# Antibody side chains against a clostridial sporulation protein

The surface this antibody covers is made mostly of β-strands, with a few loop residues, and it mixes hydrophobic side chains with polar and charged ones. It belongs to the target, a sporulation protein from Clostridia. The binder is an Fv, a pair of heavy-chain and light-chain variable domains.

Target sequence: MRLYDEILKKLGGGESELAAGARYTVLPGRGGYFQGVKTVSEFSPERVILCFRRAVLEIEGCNFTVEKYCDGDLELSGKILCIKLSEG

Starting antibody: VH: EVQLVESGGGLVQPGGSLRLSCVASGFWFRYSSMNWVRQAPGKGLEWLSYINYDSSTIYYADSVKGRFTISRDNAKNSMYLQMNSLRAEDTAVYYCVRNELIFVGGRFFDIMDSWGQGTLVTVSS VL: DIVMTQSPLSLPVTPGEPASISCRSSQSLLSNGANYLDWYLQKPGQSPQLLIYLASNRFSGVPDRFSGSGSGTDFTLKISRVEAEDVGVYYCMQSLGLPTFGQGTRLEIK

In silico complex, binder last:
Amino acid sequence: MRLYDEILKKLGGGESELAAGARYTVLPGRGGYFQGVKTVSEFSPERVILCFRRAVLEIEGCNFTVEKYCDGDLELSGKILCIKLSEG
Amino acid sequence: EVQLVESGGGLVQPGGSLRLSCVASGFWFRYSSMNWVRQAPGKGLEWLSYINYDSSTIYYADSVKGRFTISRDNAKNSMYLQMNSLRAEDTAVYYCVRNELIFVGGRFFDIMDSWGQGTLVTVSS
Amino acid sequence: DIVMTQSPLSLPVTPGEPASISCRSSQSLLSNGANYLDWYLQKPGQSPQLLIYLASNRFSGVPDRFSGSGSGTDFTLKISRVEAEDVGVYYCMQSLGLPTFGQGTRLEIK
Repeated sequence: MRLYDEILKKLGGGESELAAGARYTVLPGRGGYFQGVKTVSEFSPERVILCFRRAVLEIEGCNFTVEKYCDGDLELSGKILCIKLSEG
Repeated sequence: EVQLVESGGGLVQPGGSLRLSCVASGFWFRYSSMNWVRQAPGKGLEWLSYINYDSSTIYYADSVKGRFTISRDNAKNSMYLQMNSLRAEDTAVYYCVRNELIFVGGRFFDIMDSWGQGTLVTVSS
Repeated sequence: DIVMTQSPLSLPVTPGEPASISCRSSQSLLSNGANYLDWYLQKPGQSPQLLIYLASNRFSGVPDRFSGSGSGTDFTLKISRVEAEDVGVYYCMQSLGLPTFGQGTRLEIK
């Protein structure tokens, strides 16, 4: 019964050793929203590379622009054709 | 934490060769652009070379073009500078420097944000 | 090559007083609304560290007593109240073309 509460506390507490992954939402034909971005390694109208703590997203498409990027949250506009997830 | 550690410096005679190494940790080296910058003793900074993450774009300062070769081995998180036909004027501390993209006014710009501690190369007879 | 010229080359300052360093480029660094001019500090015995990027933006962790201004060919770095830890050599650098640095300005406590 309280297992979910214990798991959520462990994941959401000050101990974020488990909270390092990429989280993103893709809106077909419109772009996407990416959370937890540590750095942006490449940005062009056709290619975007987003580095996270434990993963990298290589994003290919066309007409890419950034609507917002702050506090690790990146809003990408454009047509996403391919997302490749890599980890180290 | 980002760490860049240069090695391979030392004493070499004019006309000689030397290979510098930079080992990176604490970030995704495989997806980062890198630079070499040098500083002669008691003098200012001089940018030497740039390499992008997949080695498809490489630039050199005119002062070293044709004599120095930048390269990288992403499997070893390492960047190299092969220095040939060394001259006394190449005597300097050599720094490994990382680029990062920073977002300003809706656009991304390259900045040189992380520097190693440097390795000394002395070219003397 | 774009030539970067700093003045003064030596700057003795009394602690608590302001300091100002000038950087001039041989051609405009303004392109598409951005000035490609960065400032670095090299403290004694240390590697250079980034202070200001794109003329006026403070890099992460840089105290707000540091400010950058200017556009085109003339740029200024100001320290509102110099502290002992600010001693070192200040370099401007352009990144519009292949990077080139100014000669450096040595800031010293007198």

Structures and outcomes alike are computed rather than measured, with each effect judged from a predicted interface. Numbering runs sequentially along each chain rather than by an antibody scheme. Each mutant is compared with its parent, the best design so far.

## 1. What do heavy-chain Y53S and L101Y do?

Predicted binding is much weaker. In the parent, Y53 of CDR-H2 hydrogen-bonds to target E42 and R47 and rests on I49, while L101 of CDR-H3 lies along target V40, S41 and E42. The mutant cannot be placed reliably on the target, so its contacts are unknown.

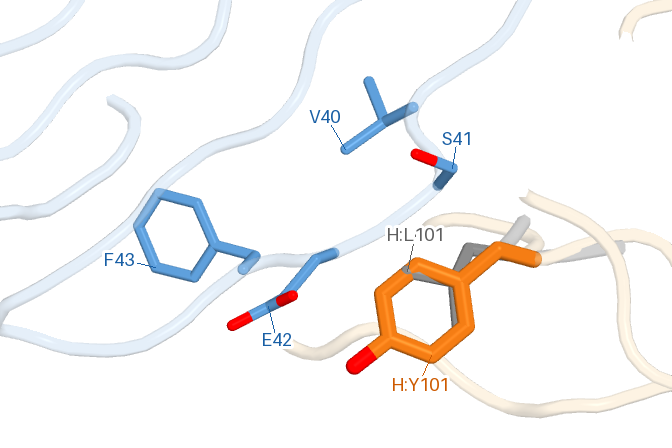
Heavy-chain L101Y, with the old side chain gray, the new one orange, and target V40, S41, E42 and F43 blue. Here and below, any dashes link polar atoms that lie close in one sampled model; the text counts only contacts that most of the models share.

## 2. How do heavy-chain L101Q and F108Y fare?

The mutant scores far below the parent. F108 of CDR-H3 normally sits among target V40, F43, V66 and Y69. Both substitutions add polarity to nonpolar contact residues, a plausible cost, though no dependable pose shows what happens.

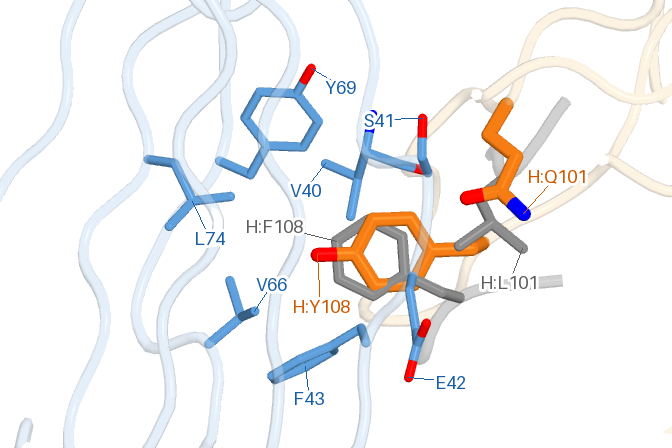
Heavy-chain F108Y and L101Q near target V40, S41, E42, F43, V66 and Y69.

## 3. What follows from heavy-chain Y31L and F103I?

A large predicted loss follows. Y31 of CDR-H1 covers target I49, C51, V56 and E58, hydrogen-bonding to E58 and, through its backbone, to S41. F103 of CDR-H3 meets target V66 and Y69. Losing either ring could matter, but the mutant's placement is uncertain.

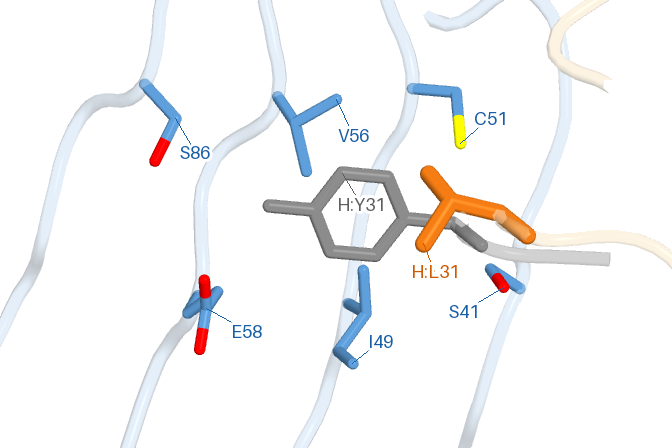
Heavy-chain Y31L beside target S41, I49, C51, V56 and E58.

## 4. What about heavy-chain Y31I and L101R?

Computed binding goes down sharply, with no trustworthy pose. Isoleucine cannot make tyrosine's hydrogen bond to target E58, and arginine brings a charge to where leucine meets target V40. Either could contribute.

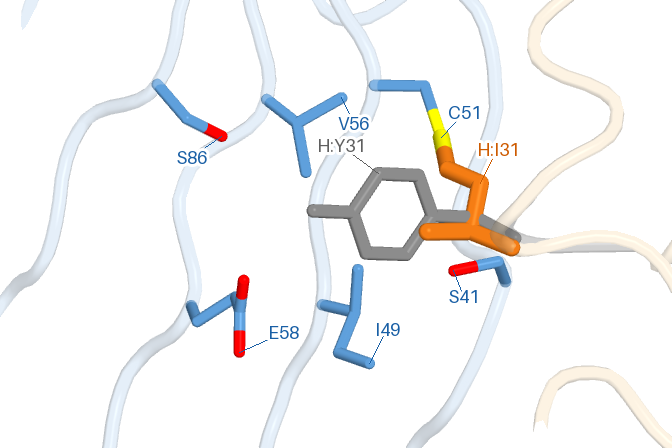
Heavy-chain Y31I with target I49, C51, V56 and E58.

## 5. How do heavy-chain W28M and F108L compare with the parent?

They come out far behind in the prediction. W28 of CDR-H1 spreads across target C51, R54, A55, V56 and G88 and hydrogen-bonds to the backbone of F52. Methionine cannot donate that bond, and leucine may underfill the F108 site, but the modelled complex is too uncertain to tell.

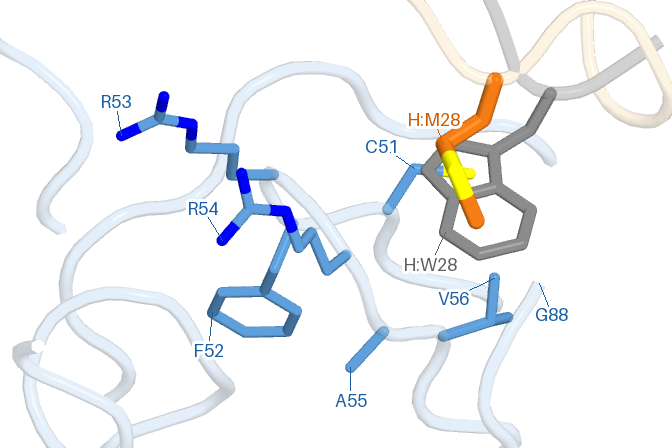
Heavy-chain W28M against target C51 through V56 and G88.

## 6. What does heavy-chain F108Y do alone?

Predicted binding is far weaker, and no reliable pose emerges. The only addition is a hydroxyl, which suggests that the site around target V40, F43, V66 and Y69 lacks room or a polar partner for it. This substitution could suffice to explain mutant 2.

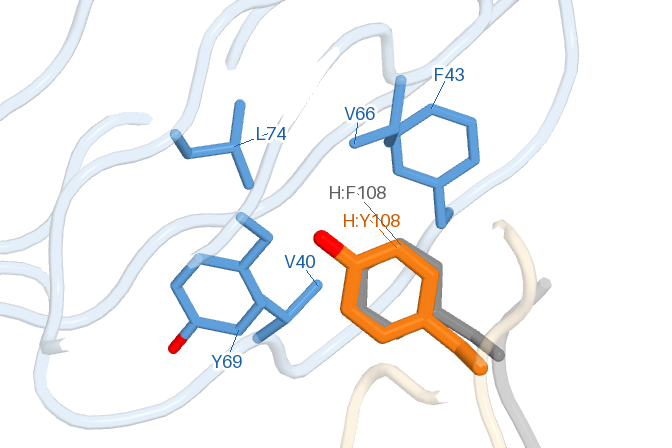
Heavy-chain F108Y among target V40, F43, V66, Y69 and L74.

## 7. What happens with heavy-chain S33N and Y53K?

Computed binding goes up, and this mutant becomes the parent. K53 trades tyrosine's contacts with target E42, R47 and I49 for a salt bridge to E42. Position 33 in CDR-H1 has no stable target contact before or after. The charge pair is the likelier cause, although neither substitution is tested alone.

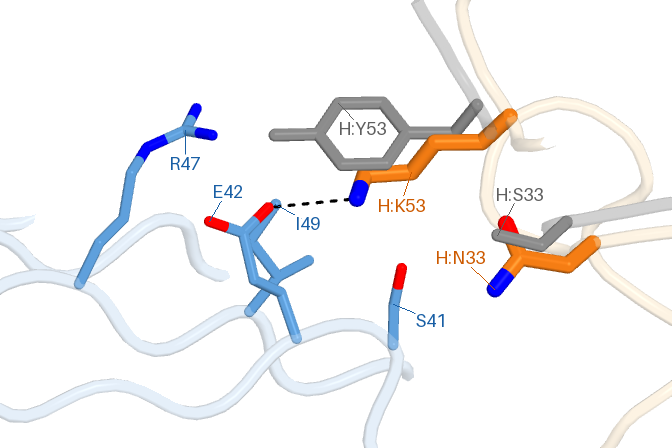
Heavy-chain Y53K and S33N with target S41, E42, R47 and I49.

## 8. What is the effect of heavy-chain D110G?

The mutant scores about level with the parent, which is retained. Neither residue at this CDR-H3 position steadily touches the target. Heavy-chain E100 loses contact with target T39, and heavy-chain L101 with target S41, apparently at little net cost.

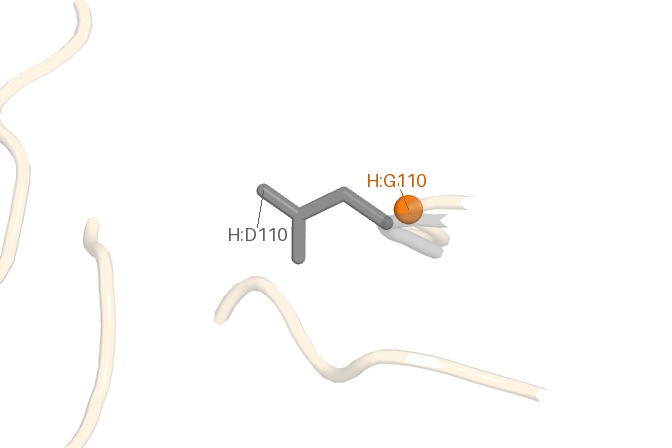
Heavy-chain D110G, with no target residue near enough to draw.

## 9. Where do heavy-chain R30Q and Y31A leave the design?

It falls behind in the prediction. A31 keeps the backbone hydrogen bond to target S41 but gives up the ring's packing and the bond to target E58, which probably explains the loss. Position 30 in CDR-H1 has no lasting contact either way, and heavy-chain E100 leaves target T39.

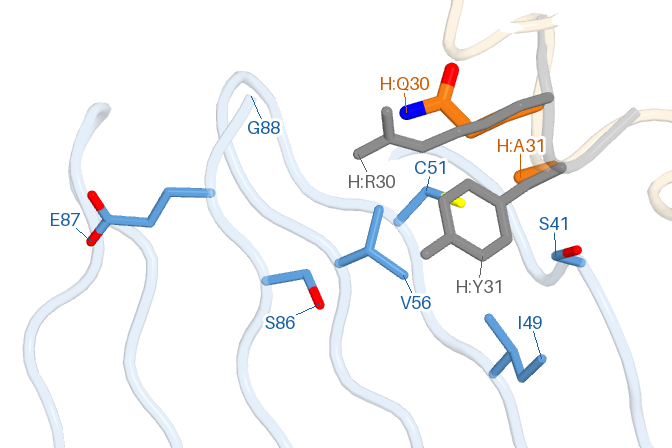
Heavy-chain Y31A and R30Q near target S41, I49, C51 and V56.

## 10. How do heavy-chain G106K and light-chain F59A fare?

Predicted binding is stronger, and both substitutions carry forward. K106 in CDR-H3 brushes target V66 and E67, where glycine had no steady contact, while heavy-chain E100 loses target T39. Light-chain position 59 in CDR-L2 does not engage the target in either form. Attraction between lysine and E67 may help, but the two effects cannot be separated.

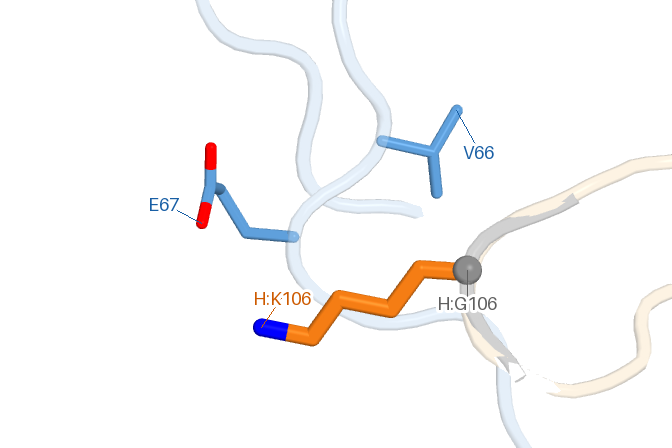
Heavy-chain G106K beside target V66 and E67.

## 11. What do heavy-chain W28N and K106S do?

They bring a large predicted loss. N28 only grazes target C51 and V56, giving up tryptophan's broad coverage and hydrogen bond. S106 loses lysine's light contacts, and heavy-chain Y31 loses its backbone bond to target S41. The large indole may therefore help seat CDR-H1 as a whole.

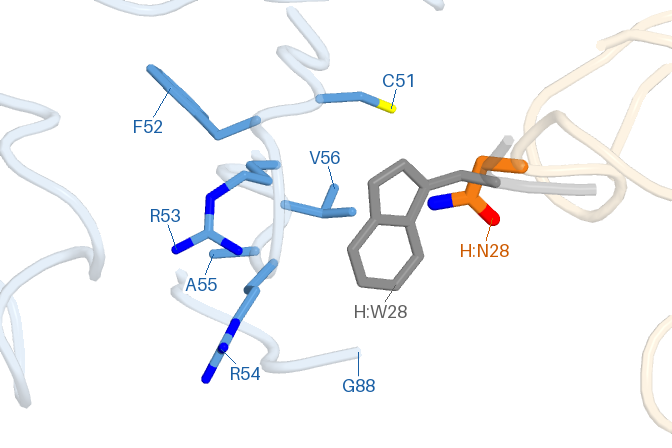
Heavy-chain W28N with target C51, F52, R54, A55 and V56.

## 12. What comes of heavy-chain Y31F and L101Q?

The mutant scores far below the parent. F31 keeps the ring packing and backbone bond but cannot hydrogen-bond to target E58. Q101 still meets target V40 and S41 but loses E42. With so much packing preserved, the missing hydroxyl, the polar glutamine or both may be responsible.

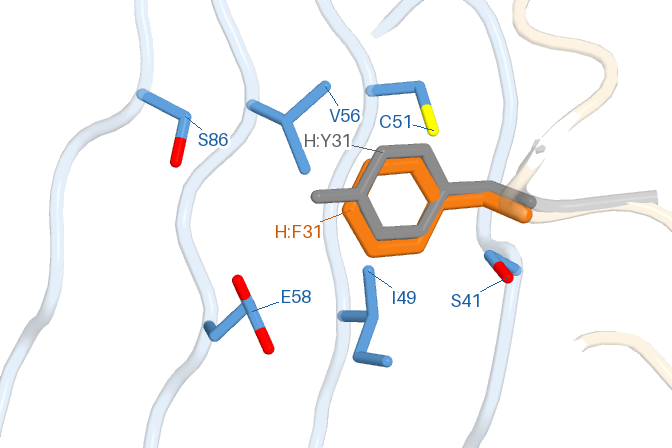
Heavy-chain Y31F near target S41, I49, C51, V56 and E58.

## 13. What about heavy-chain Y31N and K53R?

Computed binding goes down steeply. N31 touches only target C51 and loses both hydrogen bonds. R53 keeps the salt bridge to target E42 but sits close to the like-charged target R47. Repulsion may add to the cost of losing the ring.

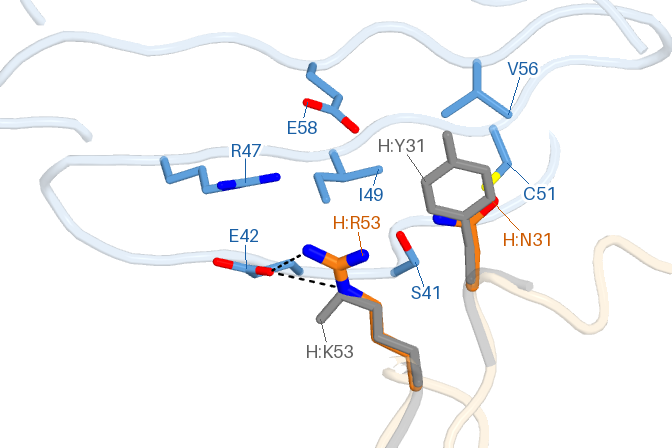
Heavy-chain Y31N and K53R with target E42, R47, C51 and E58.

## 14. What is the effect of heavy-chain D113L?

The mutant comes out ahead in the prediction and becomes the parent. This CDR-H3 position makes no consistent target contact as either residue, though heavy-chain E100 regains target T39. An effect on loop shape is possible, but the contacts do not clearly explain the gain.

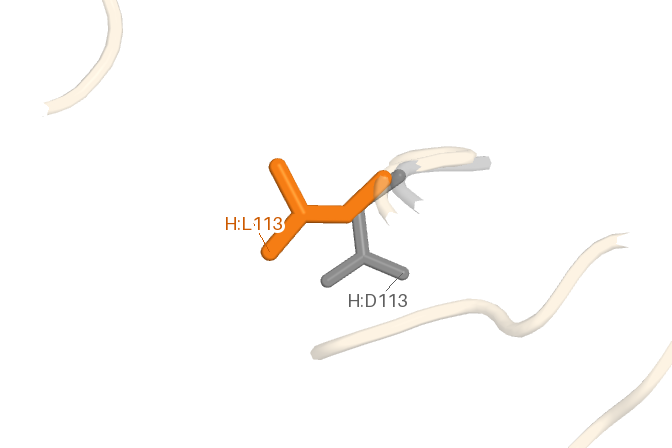
Heavy-chain D113L, with no target residue close enough to show.

## 15. How do heavy-chain L101I and F108Y compare with the parent?

Predicted binding is much weaker. I101 keeps leucine's partners, but Y108 retains only target F43, losing V40, V66 and Y69. Heavy-chain F103 picks up target V40 and F43. Together with mutant 6, this points to the hydroxyl displacing the ring, and leaves isoleucine's own effect unknown.

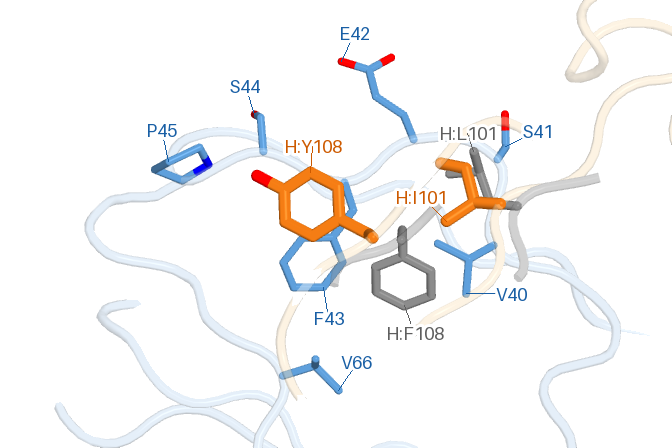
Heavy-chain L101I and F108Y beside target V40, S41, E42, F43 and V66.

## 16. What happens with heavy-chain R30Y and K53I?

The predicted loss is large. I53 cannot form the salt bridge to target E42 and only skims S41. Y30 loses arginine's faint contact with target E58, while heavy-chain Y31 gains packing on target S41. Removing positive charges near two target glutamates is a plausible cause.

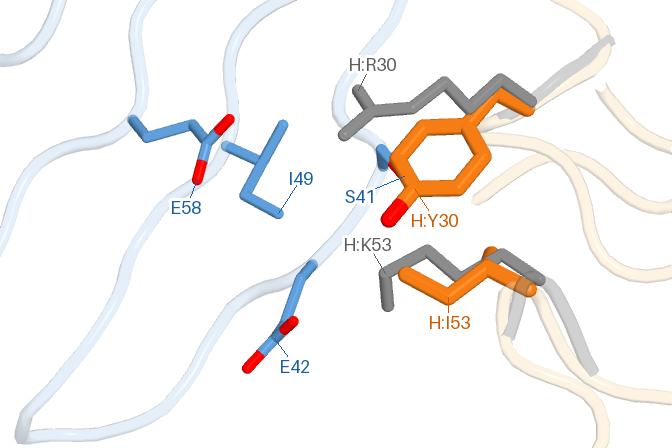
Heavy-chain K53I and R30Y near target S41, E42, I49 and E58.

## 17. What follows from heavy-chain Y31W and K53Q?

The mutant scores below the parent. W31 covers target I49, C51, V56 and E58 but makes neither of tyrosine's hydrogen bonds. Q53 exchanges the salt bridge for a hydrogen bond to the backbone of target S41. These contacts seem to compensate only in part.

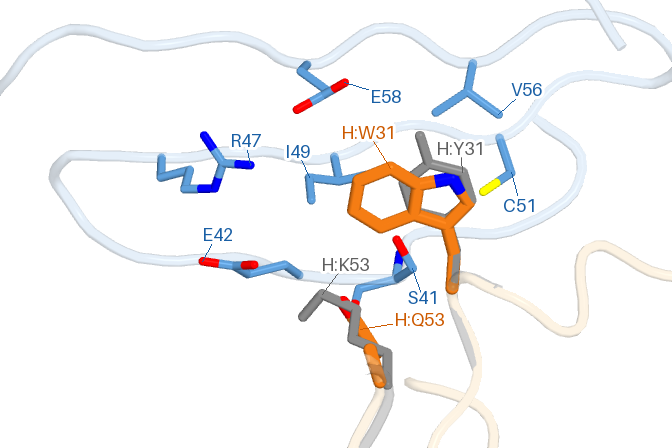
Heavy-chain Y31W and K53Q with target S41, E42, I49, C51, V56 and E58.

## The resulting design and what the target wants

The best design is mutant 14, which carries heavy-chain S33N, Y53K, G106K and D113L with light-chain F59A. Its predicted binding is far stronger than the starting antibody's, and its interface is modelled with confidence.

Final antibody: VH: EVQLVESGGGLVQPGGSLRLSCVASGFWFRYSNMNWVRQAPGKGLEWLSYINKDSSTIYYADSVKGRFTISRDNAKNSMYLQMNSLRAEDTAVYYCVRNELIFVGKRFFDIMLSWGQGTLVTVSS VL: DIVMTQSPLSLPVTPGEPASISCRSSQSLLSNGANYLDWYLQKPGQSPQLLIYLASNRASGVPDRFSGSGSGTDFTLKISRVEAEDVGVYYCMQSLGLPTFGQGTRLEIK

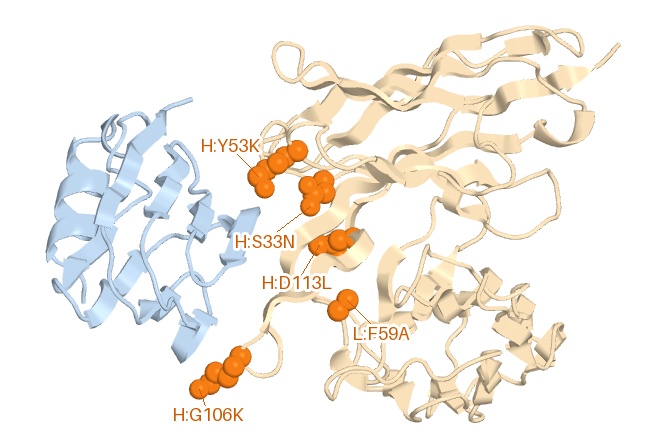
The final complex, with the target pale blue, the binder pale orange and side chains that differ from the start as orange spheres.

The predictions favor an interface built on heavy-chain aromatic and hydrophobic residues. In CDR-H1, W28 supplies a broad ring over target C51, R54, A55 and V56 and a hydrogen bond to the F52 backbone. Heavy-chain Y31 combines ring packing with bonds to target S41 and E58. In CDR-H3, L101 lies along target V40 through E42, F103 meets target V66, K68 and Y69, and F108 occupies the site formed by target V40, F43, V66 and Y69.

Around this core, the predictions favor lysines facing glutamates: heavy-chain K53 pairs with target E42, and in the final model heavy-chain K106 forms a salt bridge with target E67. They also favor leucine over aspartate at heavy-chain 113, outside the direct contacts.

The clearest thing to avoid is tyrosine at heavy-chain 108, which gives a large predicted loss by itself. The other cautions rest on paired substitutions and are less certain. On the heavy chain, the predictions disfavor shrinking W28, replacing Y31, putting a polar or charged residue at 101, and removing the charge of K53.